The starting design is an antibody Fv directed at a PAAR domain-containing protein from Psychrobacter, where it sits across a patch of strands and loops. The structures and outcomes described here are computed rather than measured, so real binding may differ.

Target sequence: MAAYITVGAKTSHGGTVISGSPHTTHNGIPVARRGDKVICKKCKKVTTILSGDASFIVDGAPIARGGDVTSCGAKLIASQQSFAESDFDVMGVEQAAPLQFPKATL

Starting design: VH: EVKLVESGGGLVAPGGSLKLSCAASGFTFSDYDMSWVRQTPEKRLEWVAYIFAEPGYQYYPDTVKGRFTISRDNAKNTLYLQMSSLKSEDTAIYYCIREDKPIYYWGQGTTLTVSS VL: DVLMTQTPLSLPVSLGDQASISCRSSQTLLDDDGEIYLEWYLQKPGQSPKLLIYRASNRFSGVPDRFSGSGSGTDFTLKISRVEAEDLGVYYCFQDFTLPDTFGGGTKLEIK

Here is the predicted structure of the unmutated complex.
Amino acid sequence: MAAYITVGAKTSHGGTVISGSPHTTHNGIPVARRGDKVICKKCKKVTTILSGDASFIVDGAPIARGGDVTSCGAKLIASQQSFAESDFDVMGVEQAAPLQFPKATL
Amino acid sequence: EVKLVESGGGLVAPGGSLKLSCAASGFTFSDYDMSWVRQTPEKRLEWVAYIFAEPGYQYYPDTVKGRFTISRDNAKNTLYLQMSSLKSEDTAIYYCIREDKPIYYWGQGTTLTVSS
Amino acid sequence: DVLMTQTPLSLPVSLGDQASISCRSSQTLLDDDGEIYLEWYLQKPGQSPKLLIYRASNRFSGVPDRFSGSGSGTDFTLKISRVEAEDLGVYYCFQDFTLPDTFGGGTKLEIK
């Protein structure tokens, strides 16, 4: 029951997610991960997403969820409910078999 | 005194390109986020590009993303807006903005007309 | 994007009347510290917009006390207690809570 984050998502400080996966999208919009950047005009700085879903790795980092925090203490706000894993497109990666996402307990 | 003076507006055919400039004075230019706002002939106001004091960060609303590029030259105290693939709905007065939320400093505006 | 809906679009008045302008946002403009990111601007002909009210209810320096702002959440109101000739023009509400910052469609205050 995870509501995953894409670029353009907002935070509890009114911040905006501005970076995401270079390869994985939802409806053409890059998904955001732990380590992606958020502009926070309230705190007047570029901040970093600090947490994510360790069971769903996108381009080497956990995918970000609604409620994950940024380095200024803001919480990410999901504009949609949850996504199924099949709702994501992986761009720029060609494989003979379906991609597998690691499942980790941390 | 904060002063912002836009220039480079004019008449352009659809599909054309134009670069606006904004000369800034009266403040330490490199310390401030900057942006562009436009006002259409119908008097509707829209923010169209943001550039942050932190290097390498810009933001564009979807209406102009991929067509407009904001940039700055801190050595010259100048903000730019490069516009391409212009459409008739881009016809507007374009204002240079110094961001100082909640207080925004507006320039005088320069007019772009996109017409066949 | 946050949609800002102003009403009315045109507001004819006589000088000395009270005027009231409504603005509704499509989402709350309140941050987690309780601050409200709603501004009011006046644009007179031939000029850029000028700030009147910031954070829903605070008059900017030099703005007469006949202007007042109120509201919370998603519903906001600008009131002018007694309209003067210098108050004529187009009024905009504006949110700067989240990018892109967005304006209402404007309310033209004009003489009957």

Binder residues are marked HC (heavy chain) or LC (light chain) and numbered sequentially along each chain. Acidic side chains meet the target's lysines: HC E99 and LC D101 form salt bridges with K41, while LC D31, D32 and D33 do so with K42. CDR-L3 lies against target K10, H13, G14, I39 and K41, and CDR-H2 covers target I18, K37, I39 and V46. Each step mutates the best design so far, the incumbent, and is compared with it.

## Step 1: LC D31Y and D32S

With LC D31Y and D32S, the predicted consequence is that binding worsens. Both aspartates pair with target K42, and LC D32 also hydrogen-bonds to target S12. Tyrosine and serine retain hydrogen-bonding groups but no charge, which probably explains the loss, although the variant cannot be placed reliably. The starting design remains the incumbent.

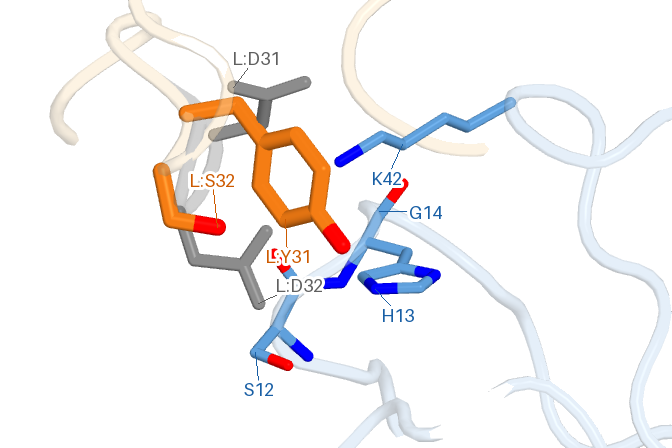
LC D31Y and D32S are overlaid on the earlier pose near target S12, H13, G14 and K42, with old side chains gray, new ones orange and target residues blue. Dashes in these pictures mark polar contacts in a single prediction; some don't hold up in repeat predictions, and the text doesn't count them.

## Step 2: HC Y57L and Y59F

The HC Y57L and Y59F variant's modelled grip on the target is looser than before. In CDR-H2, Y57 rests on target I18, K37 and V46, while Y59 only grazes target T16 and I18. Both mutations remove a hydroxyl, and leucine also gives up the ring. With no dependable pose, the cause stays unclear, and the pair is dropped.

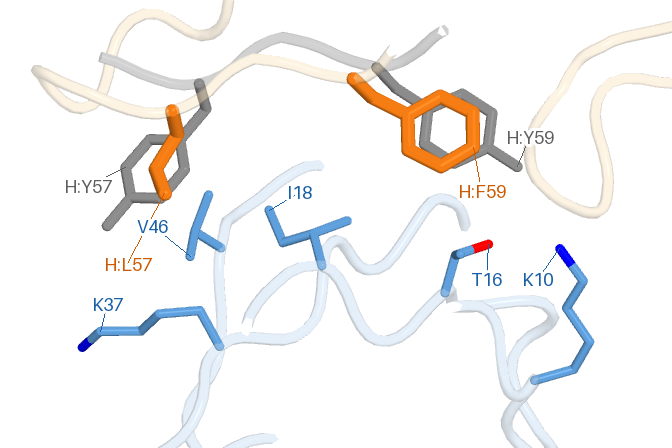
HC Y57L and Y59F are shown with target K10, T16, I18, K37 and V46.

## Step 3: LC D31S and D33Y

Under LC D31S and D33Y, predicted binding is far worse. Neutral side chains replace CDR-L1 aspartates that form salt bridges with target K42. The new contacts are uncertain, but the result again suggests that this lysine needs acidic partners. Neither mutation is kept.

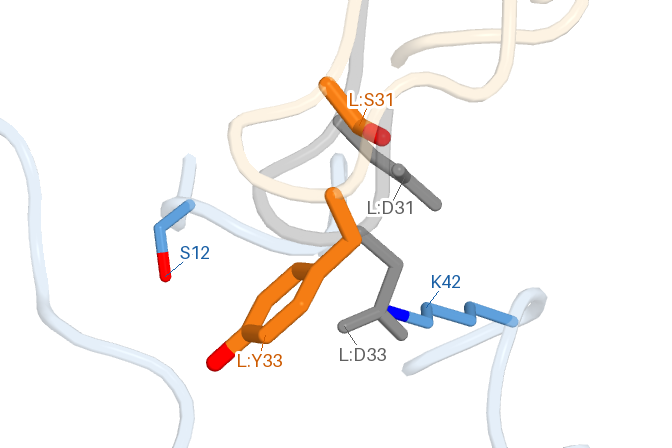
LC D33Y and D31S are laid onto the earlier pose beside target S12 and K42.

## Step 4: LC D32I and F97Y

LC D32I with F97Y raises a flag for a predicted loss of affinity. Isoleucine can reproduce neither the hydrogen bond from LC D32 to target S12 nor its salt bridge with target K42. Tyrosine adds a hydroxyl to the ring lying against target H13 and G14. Either could be responsible, the pose is unresolved, and the incumbent stands.

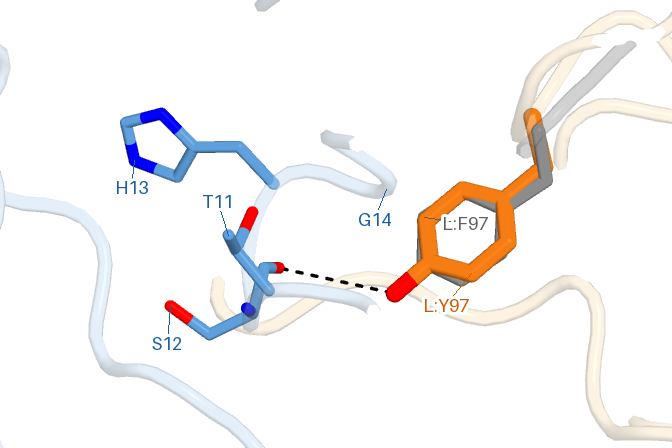
LC F97Y is shown with target T11, S12, H13 and G14.

## Step 5: HC E54D with LC F97L and T98D

On combining HC E54D with LC F97L and T98D, computed binding goes down sharply. HC E54 hydrogen-bonds to the backbone of target V46, which the shorter aspartate may not reach. Leucine removes the flat ring that meets target H13 and G14. LC T98 hydrogen-bonds to target K10 and the G14 backbone, and aspartate, though complementary to lysine, lacks its hydroxyl donor. No trustworthy pose separates these effects, and all are discarded.

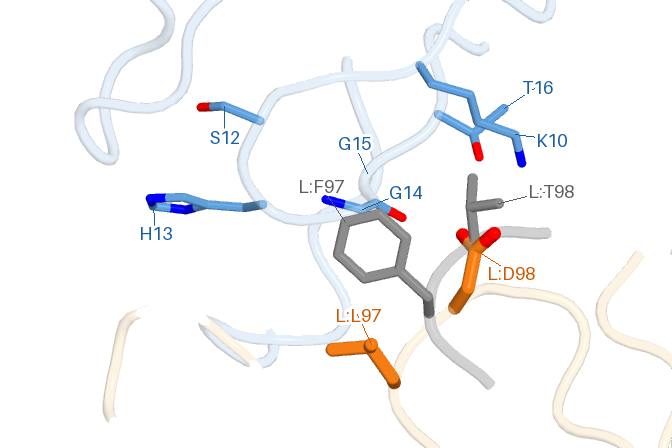
LC T98D and F97L appear with target K10, S12, H13, G14, G15 and T16.

## Step 6: HC Y57Q

The binder carrying HC Y57Q roughly matches the incumbent in predicted binding. Glutamine keeps the contacts with target I18 and V46 and exchanges K37 for I39, while nearby HC P55 comes to rest on target V46. An aromatic ring therefore seems dispensable here. Without a clear gain, the incumbent keeps its tyrosine.

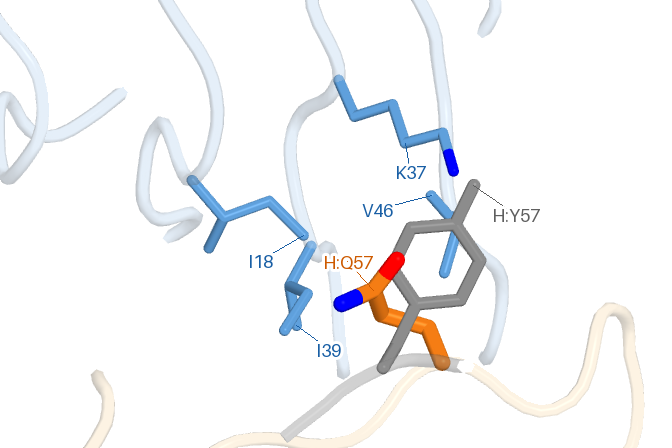
HC Y57Q is shown among target I18, K37, I39 and V46.

## Step 7: HC E54L with LC D31L and F97Y

For HC E54L together with LC D31L and F97Y, the prediction is that binding worsens. The leucines cannot supply the hydrogen bond from HC E54 to the target V46 backbone or the salt bridge from LC D31 to target K42. The ring beside target H13 again gains a hydroxyl. Lost polar pairing is a plausible cause, but the binding geometry is undetermined. The set is not retained.

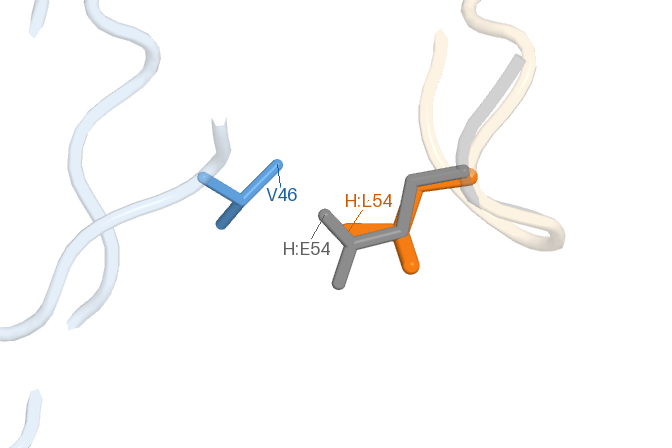
HC E54L is superimposed on the earlier pose next to target V46.

## Step 8: HC E99Q

The HC E99Q variant's predicted grip is much looser than before. Glutamine is nearly the same shape as this CDR-H3 glutamate but cannot form its salt bridge with target K41. Although no convincing pose emerges, so conservative a change points to the charge itself as important. The glutamate stays.

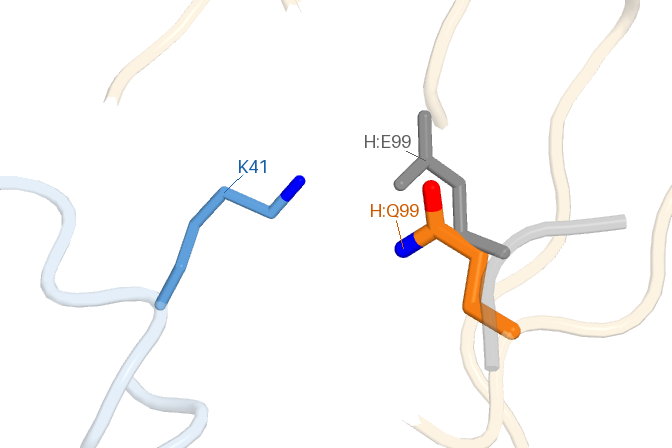
HC E99Q is shown beside target K41.

## Step 9: HC Y50N and LC D31K

Under HC Y50N and LC D31K, binding is expected to be worse. Asparagine shortens a CDR-H2 side chain that only brushes target K41, while lysine reverses the charge facing target K42. Repulsion in place of a salt bridge is a reasonable explanation, though the variant has no settled position on the target. The incumbent is unchanged.

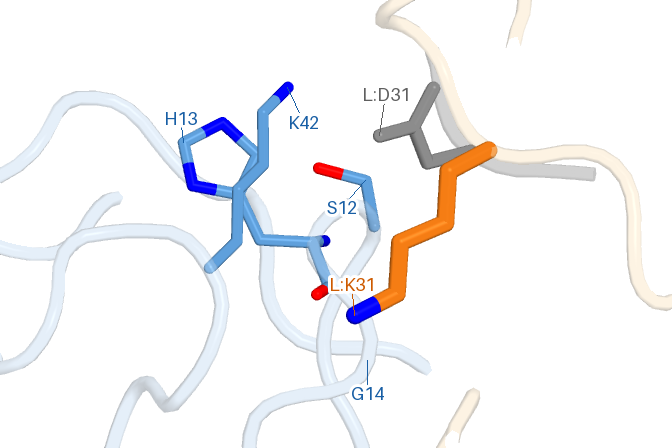
LC D31K is overlaid on the earlier pose with target S12, H13, G14 and K42.

## Step 10: LC L99T

The computed flag on LC L99T is a large affinity loss. In CDR-L3, this leucine hydrogen-bonds through its backbone to target K10 and presses its side chain against target I39 and K41. Threonine is shorter, more polar and branched close to the backbone, so it probably fills this space poorly. Its own contacts cannot be established, and leucine is retained.

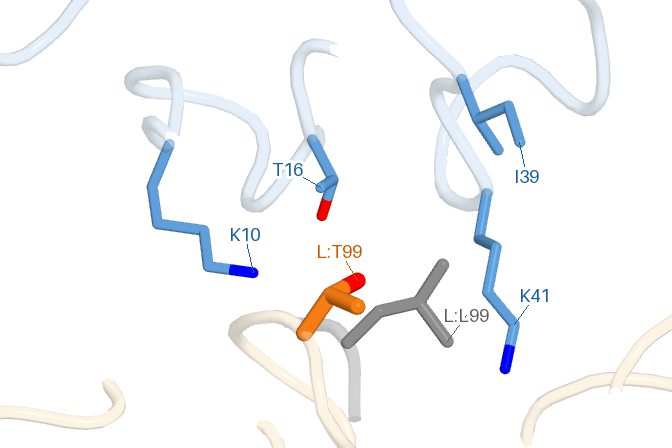
LC L99T is laid onto the earlier pose among target K10, T16, I39 and K41.

## Step 11: LC D33W

With LC D33W, modelled binding goes down steeply. A bulky, neutral indole replaces the carboxylate paired with target K42. This isolates a position also changed in step 3, but without a reliable pose, lost charge cannot be distinguished from crowding. The mutation is set aside.

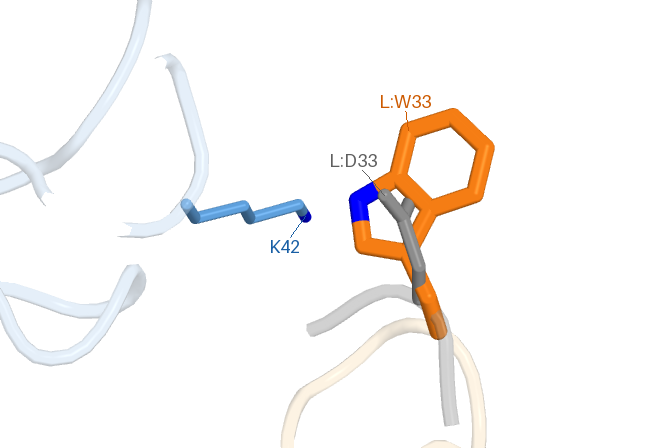
LC D33W is superimposed on the earlier pose near target K42.

## Step 12: HC Y59W

The binder carrying HC Y59W is predicted to outperform the incumbent. Tyrosine makes only glancing contact with target T16 and I18, whereas tryptophan settles against target I39. Its broader ring system probably covers this hydrophobic side chain more effectively. The variant becomes the incumbent.

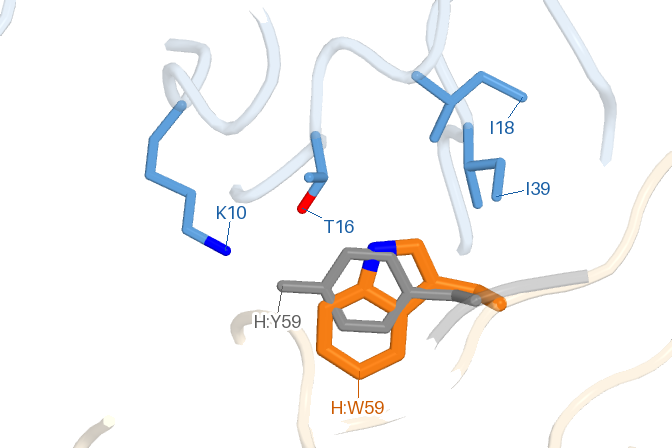
HC Y59W is shown with target K10, T16, I18 and I39.

## Step 13: HC Y57F with LC L99V and D101G

When HC Y57F joins LC L99V and D101G, predicted binding worsens greatly. Phenylalanine removes the hydroxyl from the ring over target I18, K37 and V46. Valine shortens the side chain against target I39 and K41, and glycine abolishes a salt bridge with K41. Steps 8 and 10 make the LC mutations the likelier culprits, though the pose is too uncertain to confirm this. None is carried forward.

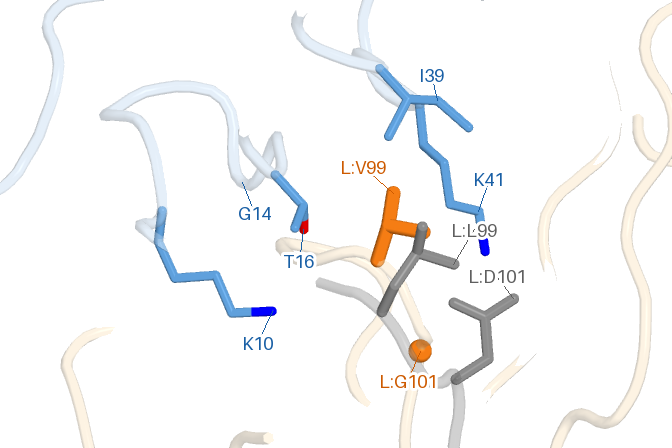
LC L99V and D101G appear with target K10, G14, T16, I39 and K41.

## Step 14: HC K101R and LC A56V

The HC K101R and LC A56V variant's computed grip is tighter than before. In the incumbent, HC K101 lies against target K41 and hydrogen-bonds through its backbone to target K44. Arginine keeps only the K41 contact, and LC position 56, in CDR-L2, makes no lasting target contact with either side chain. The contacts do not explain the gain, and neither mutation can be credited alone. Both enter the incumbent.

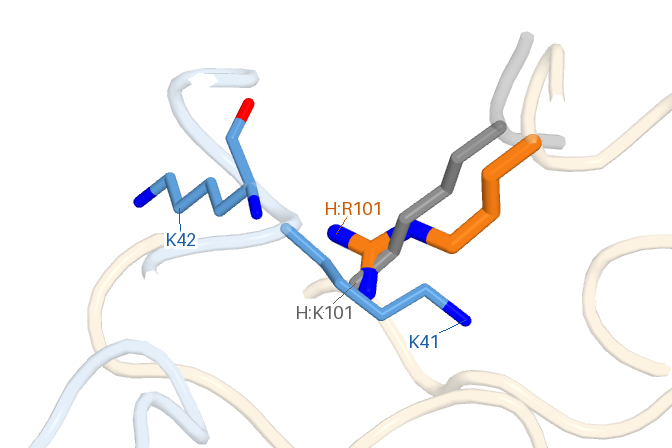
HC K101R is shown beside target K41 and K42.

## Step 15: HC F52M, Y57Q and Q58E

Under HC F52M, Y57Q and Q58E, predicted binding is better. Phenylalanine contacts target I39, whereas the flexible methionine lies on target K45 and V46. Glutamine again trades target K37 for I39, and HC E58 just reaches I39, where Q58 had no steady contact. HC Y50 now packs against target K41 and HC P55 against V46, while HC E54 loses its packing on V46 and HC D100 its salt bridge with target K44. The rearranged CDR-H2 may fit the hydrophobic patch better, but the gain belongs to the combination, which is adopted.

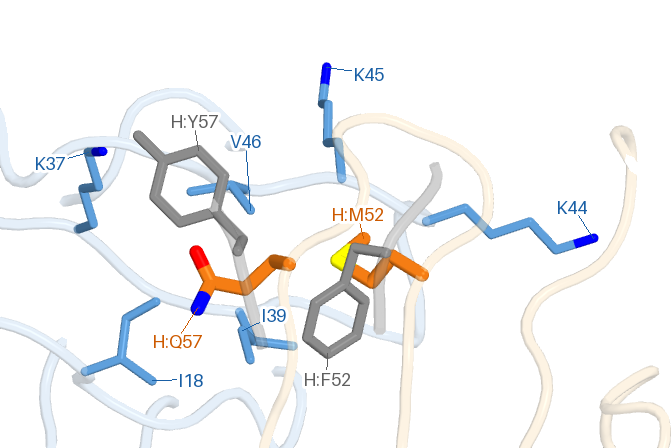
HC Y57Q and F52M are shown with target I18, K37, I39, K44, K45 and V46.

## The resulting design

The best design overall carries HC F52M, Y57Q, Q58E, Y59W and K101R with LC A56V. It is predicted to bind far better than the start, through a confidently modelled interface.

Final design: VH: EVKLVESGGGLVAPGGSLKLSCAASGFTFSDYDMSWVRQTPEKRLEWVAYIMAEPGQEWYPDTVKGRFTISRDNAKNTLYLQMSSLKSEDTAIYYCIREDRPIYYWGQGTTLTVSS VL: DVLMTQTPLSLPVSLGDQASISCRSSQTLLDDDGEIYLEWYLQKPGQSPKLLIYRVSNRFSGVPDRFSGSGSGTDFTLKISRVEAEDLGVYYCFQDFTLPDTFGGGTKLEIK

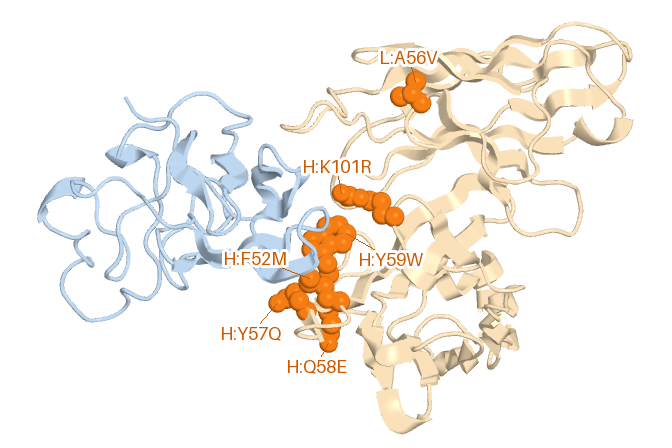
The whole final complex is shown with the target pale blue, the binder pale orange and side chains that differ from the start as orange spheres.

The predictions favor acidic partners for the target's lysines: HC E99 and LC D101 at K41, and LC D31 and D33 at K42, with single mutations supporting E99 and D33 most directly. They favor leucine at LC 99, against target K41. Target K10 and S12 to G14 are served by hydrogen bonds from LC D32 and T98 and by the ring of LC F97, although these were changed only in combinations.

The hydrophobic patch of target I18, I39 and V46 allows more freedom, favoring tryptophan at HC 59 and accommodating methionine at HC 52 and glutamine at HC 57. The changes to avoid are neutralizing or reversing the acidic side chains around K41 and K42, and replacing LC L99 with a shorter, beta-branched residue.